Biochemist: The target is a bacterial ArsR family transcriptional regulator: MELLTAAEILAAIGHETRLAIFRLLVETGPDGLYASAIGERLGIAPATLSFHLSHLSRVGLIDGQRESRFIRYAANFSTMDGLLAFLTSNCCQGKSCLPSRDGTDQGSERCCQAHKES

The starting minibinder is: SKRAVINRIKATLERVERLAEHSRDFQFMAGNFFDALEVYMKRGESEESLEELLASAEILLAAAEKEFNQ

Co-folded model of the target and the binder:
């Protein structure tokens, strides 16, 4: 992931309303929601919501699927995973800062701890 | 009338779709406005609410014109 791409994603979710939209879609799961359902759940006017959805889609945080004339939106977890990997790559001399996927804590429990090497 | 405002919303959104026929973003935004219009019609929203939706659809059209007009 390029530095500019990561910055664009962070800027998109650095907005309170867009963060709320993304979180709602994460919690909903892969079935997603129509724009009208998102707006009703979050109290967002349709025009405002549509521009926010376009912004989130442009940076790849959500995906829209066209169903007739309407759009169903779902979170794109690959984009968020890629951002997290970018932010933590090469941390502390190339060590991972995130827990292992297998649930074993074989990496650092506190990333970038200041301590003397033996 | 409500019918006149509804027809103007549809015409405005259809113009967005024509003007920006190769833009996924504008096609999806127009779709979201059609979704909102459907909900407004089902709930029997006031003419005032429909006029607000029309004003918003006209903002979308202005954005499409700025990007795709010569």
């Amino acid at each position: 992931m390029e530095l500019l791409t990561a910055a664009e994603i962070l800027a998109a979710i650095g907005h309170e309303t867009r963060l709320a939209i993304f979180r709602l879609l994460v919690e909903t799961g892969p079935d997603g929601l129509y724009a009208s359902a998102i707006g009703e759940r979050l109290g967002i006017a349709p025009a405002t919501l549509s521009f926010h959805l376009s912004h989130l889609s442009r940076v790849g945080l959500i995906d829209g699927q066209r169903e007739s004339r309407f759009i169903r939106y779902a979170a794109n977890f690959s984009t968020m995973d890629g951002l997290l990997a970018f932010l933590t790559s090469n941390c502390c001399q190339g060590k991972s800062c995130l827990p292992s996927r297998d649930g074993t804590d074989q990496g650092s429990e506190r990333c970038c701890q200041a301590h003397k090497e033996s | 009338s409500k019918r006149a405002v509804i027809n103007r919303i549809k015409a405005t959104l259809e113009r967005v779709e024509r003007l920006a026929e190769h833009s996924r973003d504008f096609q999806f935004m127009a779709g979201n406005f059609f979704d909102a219009l459907e909900v407004y019609m089902k709930r029997g929203e006031s003419e005032e609410s429909l006029e607000e939706l029309l004003a918003s659809a006209e903002i979308l059209l202005a954005a499409a014109e700025k990007e795709f007009n010569q």

Structural biologist: All structures and outcomes here are computed predictions, with nothing measured in a lab.

Biochemist: What does the first step, Phe34Tyr/Ala36Glu, do to the binder?

Structural biologist: Predicted affinity is much higher, so this becomes the parent. On binder helix 2, Tyr34 lies against target Arg69 and Phe70, as phenylalanine did. Glu36 keeps alanine's contact with target Pro46 and also reaches target Ser36. The longer side chain may cover that surface better, but neither swap can take the credit alone.

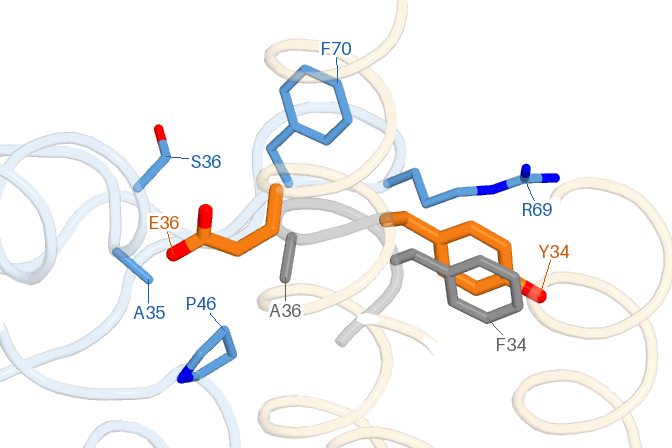
Phe34Tyr/Ala36Glu, with old side chains gray, new ones orange, and target residues, including Ser36, Pro46, Arg69 and Phe70, blue. These views use one predicted model apiece and draw its polar contacts as dashes; the text goes by what most predictions agree on, which may be fewer bonds.

Biochemist: What about Asp35Asn/Glu52Arg?

Structural biologist: It is predicted to bind much worse. Asn35 keeps aspartate's hydrogen bonds to target Ser36 but loses the bond to the backbone of target Ala35, and binder Arg24 lets go of target Gly64. Position 52, on helix 3, has no lasting target contact either way. Which swap is responsible is unclear.

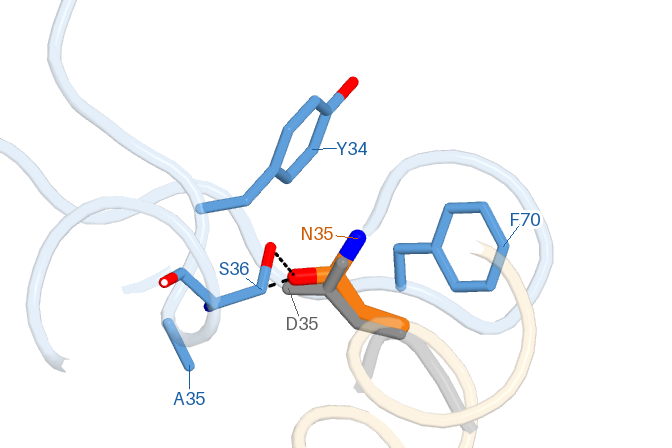
Asp35Asn beside target Tyr34, Ala35, Ser36 and Phe70.

Biochemist: And Lys10Arg/Asp35Asn/Tyr40Arg?

Structural biologist: That is predicted to improve binding, and all three swaps pass into the new parent. Asn35 behaves as in the previous step, so it is unlikely to explain that loss by itself. Position 10, on helix 1, stays off the interface, while Arg40 grazes target Pro46 where tyrosine had no stable contact. Binder Ser56 gains a hydrogen bond to the backbone of target Ala47, which may contribute.

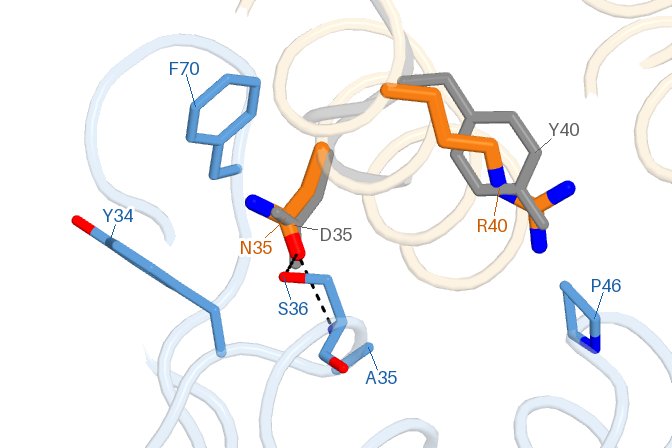
Asp35Asn and Tyr40Arg with target Tyr34, Ser36, Pro46 and Phe70.

Biochemist: How does Met29Leu/Arg43Glu/Ile59Met compare with that parent?

Structural biologist: Predicted affinity is far lower, and no reliable binding arrangement emerges. In the parent, Met29 and Ile59 both touch target Phe51, and Arg43 forms a salt bridge with target Glu40. Glutamate at 43 would bring like charges together, a plausible cost, though altered packing could also matter.

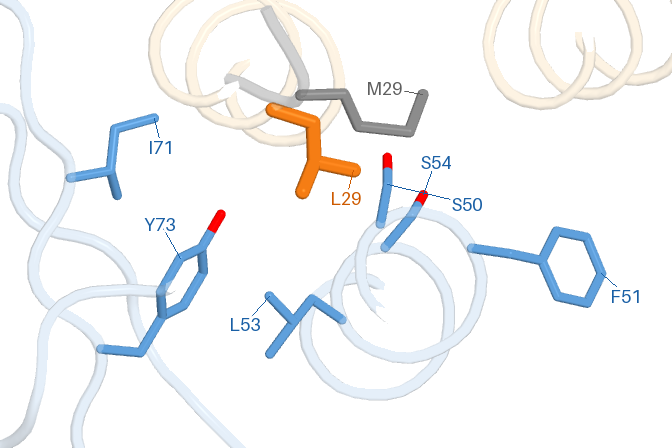
Met29Leu near target Ser50, Phe51 and Ser54.

Biochemist: What happens with Asp25Gln/Gln27Glu/Ser56Ile?

Structural biologist: It is predicted to be very damaging, leaving the binder's placement uncertain. Neutral glutamine cannot keep Asp25's salt bridge to target Arg58, and isoleucine lacks the hydroxyl that Ser56 can offer the target backbone. Either could matter more than changing Gln27, which only brushes target Arg66.

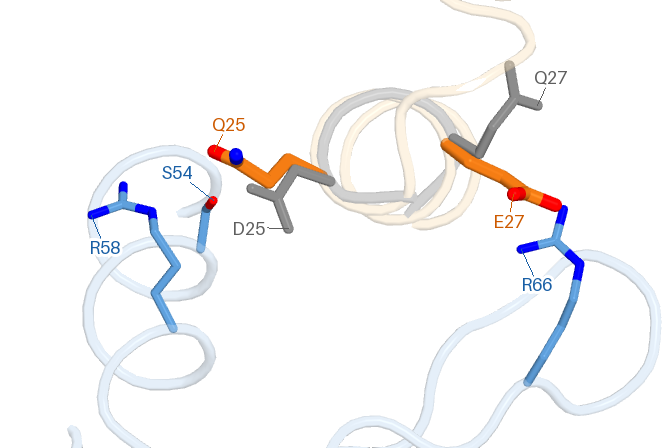
Asp25Gln and Gln27Glu, overlaid on the parent's pose, with target Ser54, Arg58 and Arg66.

Biochemist: And Tyr34Phe/Glu36Gly/Arg40Lys?

Structural biologist: This variant is predicted to bind far worse. Phe34 still meets target Arg69 and Phe70, but Gly36 and Lys40 lose touch with target Pro46. On helix 3, Ser56 loses its hydrogen bond and Ile59 leaves target Phe51. Glycine removes a side chain and tends to destabilize helices, making it a reasonable suspect.

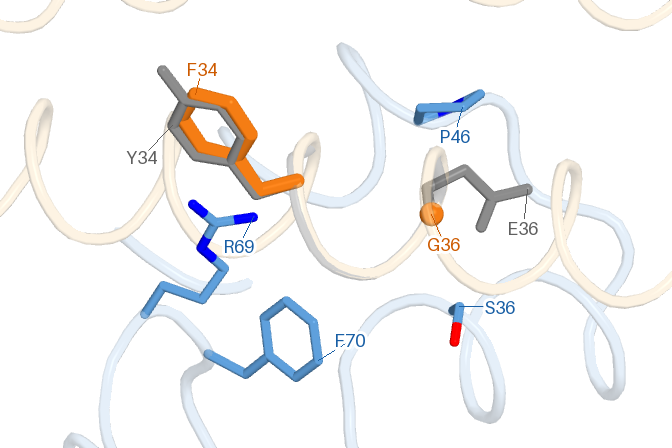
Tyr34Phe and Glu36Gly with target Ser36, Pro46, Arg69 and Phe70.

Biochemist: What does Asn35Asp/Lys66Arg do?

Structural biologist: It is predicted to be tolerated, with about the same affinity, so the parent stays. Asp35 regains the hydrogen bond to the backbone of target Ala35, while position 66 on helix 3 remains off the interface. Aspartate and asparagine both seem to suit this spot, perhaps because both bond to target Ser36.

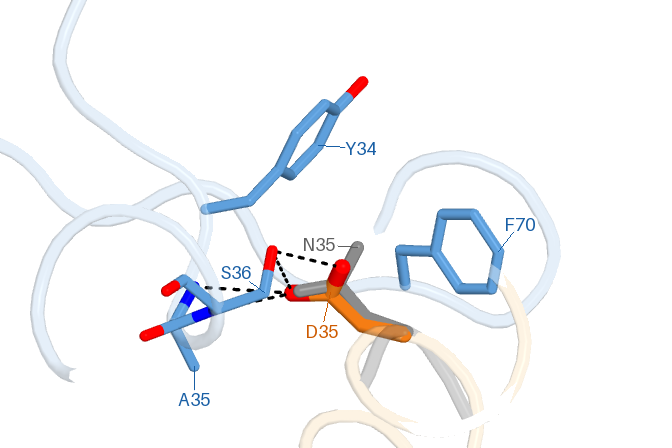
Asn35Asp beside target Tyr34, Ala35, Ser36 and Phe70.

Biochemist: How about Phe28Asp/Tyr34His/Glu36Arg?

Structural biologist: Predicted affinity is much lower, without a dependable model of the complex. The parent's Phe28 rests on target Gly64 and Ile71, in the strands, while Tyr34 meets target Phe70 and Glu36 meets target Pro46. All these patches change at once, so the cause is unresolved.

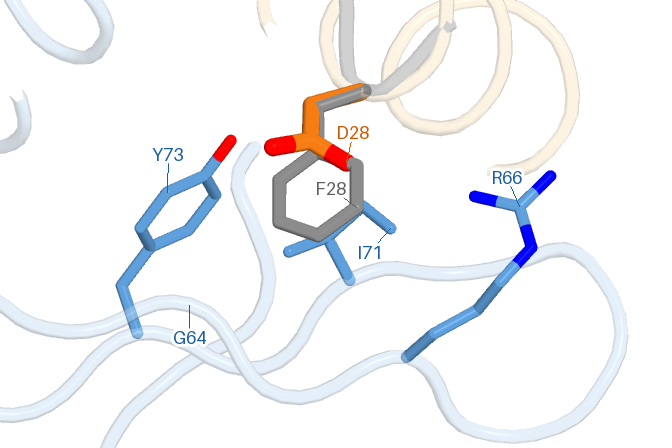
Phe28Asp, overlaid on the parent's pose, with target Gly64, Arg66 and Ile71.

Biochemist: And Phe28Leu/Tyr34Phe/Ser56Ala?

Structural biologist: Together they are predicted to impair binding greatly. Leu28 reaches target Ile71 but no longer Gly64, and Phe34 keeps tyrosine's partners. Ala56 loses the hydrogen bond to target Ala47, and binder Ile59 comes away from target Ala47 and Phe51. A looser hold by helix 3 may be part of the cost.

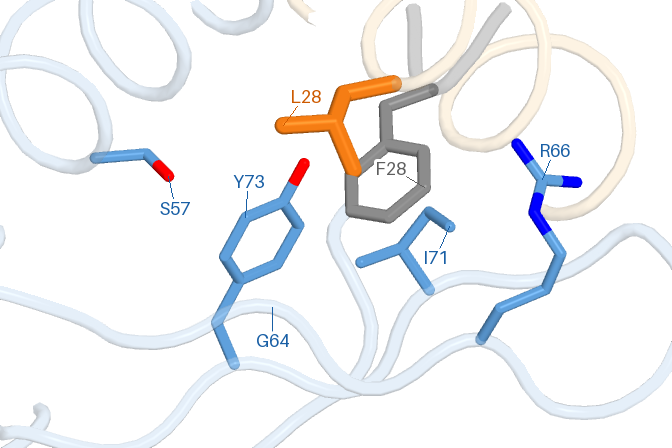
Phe28Leu near target Gly64, Arg66 and Ile71.

Biochemist: What comes of Phe33Trp/Leu53Phe?

Structural biologist: The pair is predicted to be highly damaging, and the binder cannot be placed with confidence. In the parent, Phe33 on helix 2 and Leu53 on helix 3 converge on target Pro46. Enlarging both may overcrowd that spot.

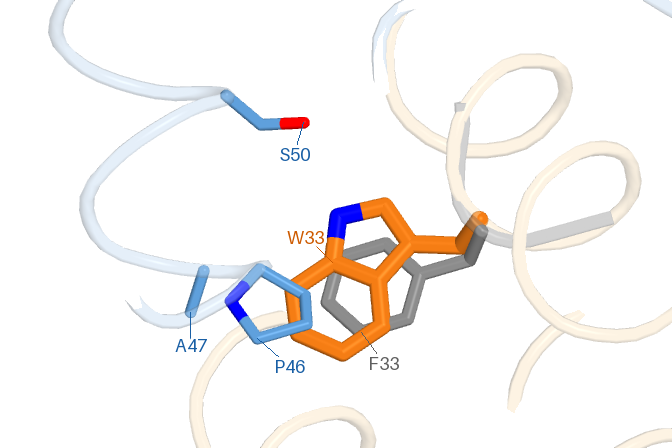
Phe33Trp, overlaid on the parent's pose, with target Pro46, Ala47 and Ser50.

Biochemist: What about Gln27Arg/Phe33Gly/Glu36Asp?

Structural biologist: It is predicted to bind much worse, with no trustworthy new contacts to inspect. Glycine removes the ring covering target Pro46 and Ala47, aspartate shortens the reach of position 36, and Arg27 would put positive charge near target Arg66. Any of these could contribute.

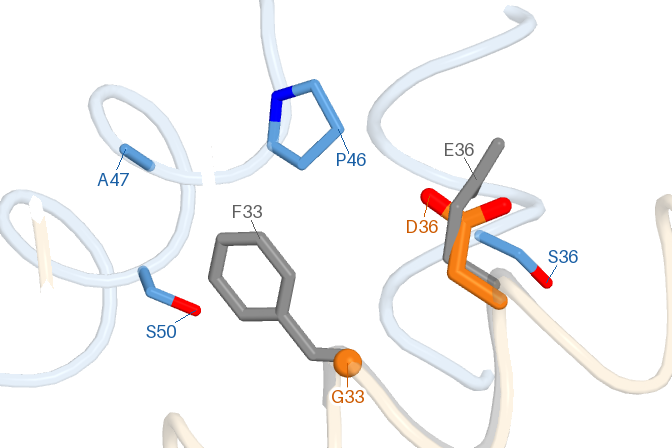
Phe33Gly and Glu36Asp, overlaid on the parent's pose, with target Ser36, Pro46 and Ala47.

Biochemist: And Glu36Tyr/Ser56Val?

Structural biologist: Predicted affinity is far lower, and the binding geometry is uncertain. Valine has no hydroxyl to replace serine's at the backbone of target Ala47, while tyrosine brings a bulky ring toward target Pro46. Their effects cannot be separated.

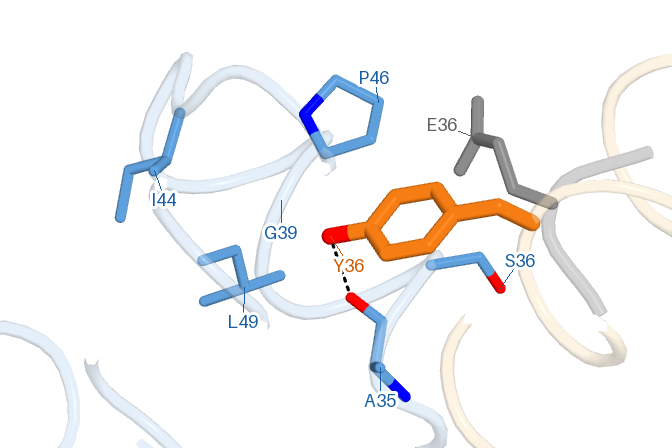
Glu36Tyr near target Ala35, Ser36, Pro46 and Leu49.

Biochemist: How does Phe33Leu/Leu60Glu fare?

Structural biologist: It is predicted to bind worse. Leu33 keeps target Pro46 but loses Ala47. On helix 3, Glu60 trades leucine's packing against target Phe51 for a hydrogen bond to target Ser50, and Ser56 touches target Ala47 without bonding to it. The new polar contact apparently does not repay these losses.

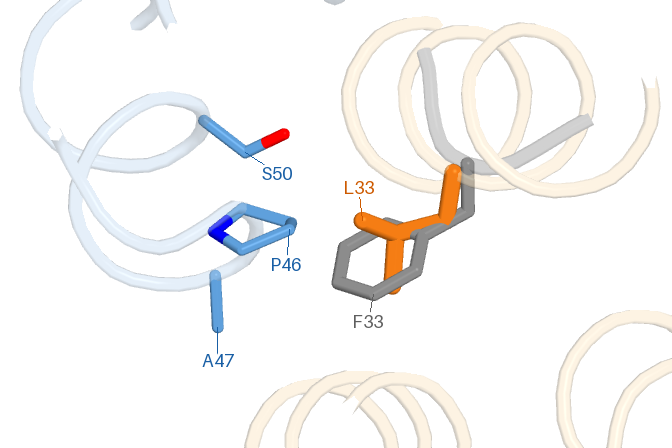
Phe33Leu beside target Pro46, Ala47 and Ser50.

Biochemist: What does Met29Lys/Asn35Met/Val39Arg do?

Structural biologist: This step is predicted to impair binding severely, yielding no convincing complex. Lysine would put charge where Met29 meets target Phe51, and methionine cannot reproduce Asn35's hydrogen bonding. Arginine may also be too large where Val39 sits against target Ser36.

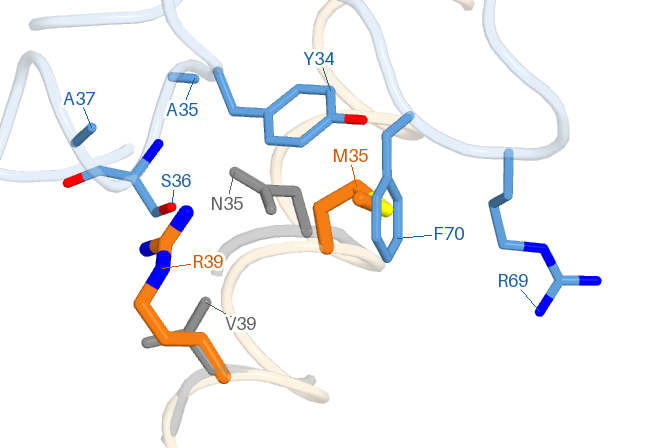
Asn35Met and Val39Arg, overlaid on the parent's pose, with target Tyr34, Ser36 and Phe70.

Biochemist: And Asn32Tyr/Glu38Tyr/Leu53Trp?

Structural biologist: Predicted affinity is much lower, with the binder's position unresolved. The parent's Asn32 fits against target Ala35 and hydrogen bonds to target Ser50 and Tyr73, an arrangement tyrosine probably cannot copy. The other swaps add bulk near target Phe70 and Pro46 and may share the blame.

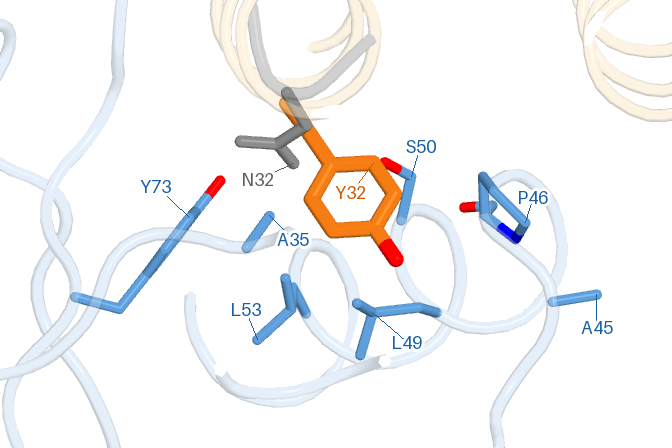
Asn32Tyr, overlaid on the parent's pose, with target Ala35, Ser50 and Tyr73.

Biochemist: What about Glu36Lys/Ser56Asp/Leu60Glu?

Structural biologist: It is predicted to be strongly damaging, and the modelled complex is unreliable. The parent's residues meet target Pro46, Ala47 and Phe51, respectively. That largely nonpolar surface probably offers little to new carboxylates on helix 3, and the charge reversal at 36 may add to the cost.

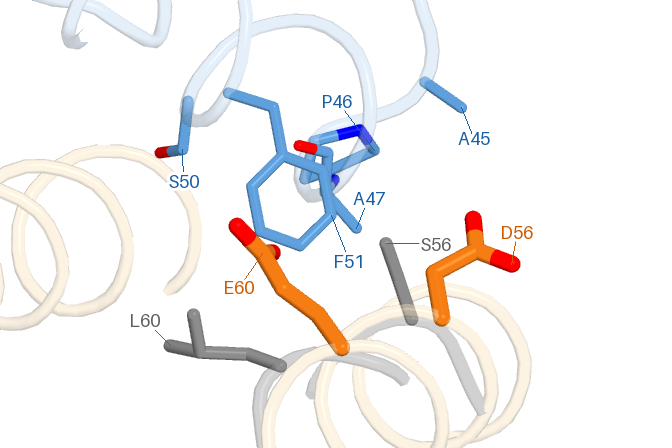
Ser56Asp and Leu60Glu, overlaid on the parent's pose, with target Ala47, Ser50 and Phe51.

Biochemist: And Phe28Ile/Met29Tyr?

Structural biologist: The variant is predicted to bind far worse, with no clear docking position. Isoleucine replaces the flat ring over target Gly64 and Ile71, and a rigid ring replaces flexible methionine against target Ser50 and Phe51. A shape mismatch at either site is plausible.

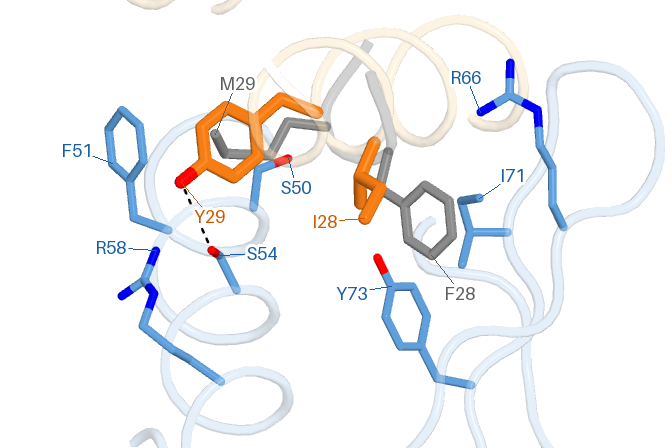
Phe28Ile/Met29Tyr with target Ser50, Phe51, Ser54 and Ile71.

Biochemist: What happens with Phe28Asp/Glu36Phe?

Structural biologist: Predicted affinity is about unchanged, and the parent is kept. Asp28 loses target Gly64 but still touches Ile71 and forms a salt bridge with target Arg66. Phe36 extends beyond target Pro46 to Ala35, Ser36 and Leu49. These gains may offset the missing ring at 28 and the hydrogen bonds lost by binder Asp25 and Ser56.

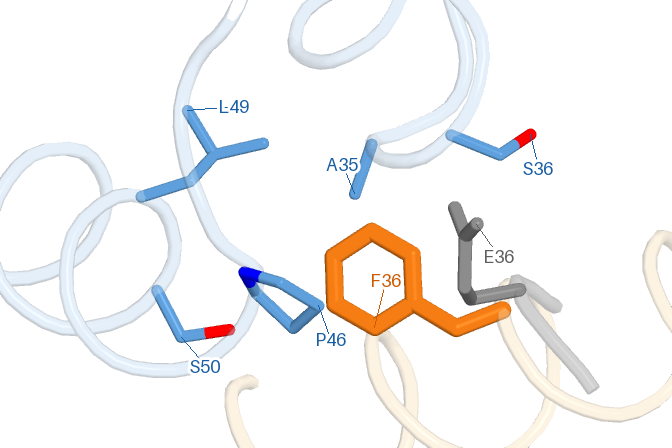
Glu36Phe among target Ala35, Ser36, Pro46 and Leu49.

Biochemist: Which design is best overall?

Structural biologist: The parent from the third step, carrying Lys10Arg/Phe34Tyr/Asp35Asn/Ala36Glu/Tyr40Arg. It has a confidently modelled interface and is predicted to bind far better than the start. Its sequence is: SKRAVINRIRATLERVERLAEHSRDFQFMAGNFYNELEVRMKRGESEESLEELLASAEILLAAAEKEFNQ

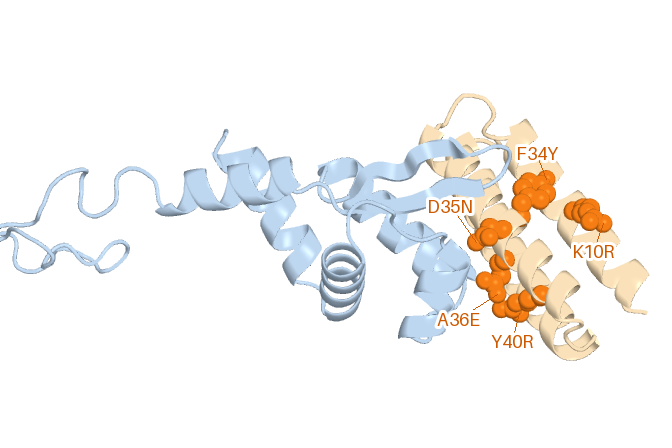
The final complex, with the target pale blue, the binder pale orange and side chains that differ from the start as orange spheres.

Biochemist: So what does this target want from a binder?

Structural biologist: The predictions favor an interface carried by helix 2, though the swaps come in groups, so individual preferences are inferences. Its polar anchors are Asp25 and Arg43, opposite target Arg58 and Glu40; Asn32, by target Ser50 and Tyr73; and asparagine or aspartate at 35, by target Ser36. Packing comes from Met29 at target Phe51, Phe33 at target Pro46 and Ala47, and Tyr34 at target Arg69 and Phe70. Binder Phe28 with Glu36 is favored, and Asp28 with Phe36 does about as well.

On helix 3, they favor serine at 56 for the backbone of target Ala47, and nonpolar Leu53, Ile59, Leu60 and Ala63 along target Pro46, Ala47 and Phe51. They disfavor combinations that put glycine in helix 2, enlarge positions 32, 33 or 53, remove the salt bridges or Ser56's hydroxyl, or set charges against target Phe51.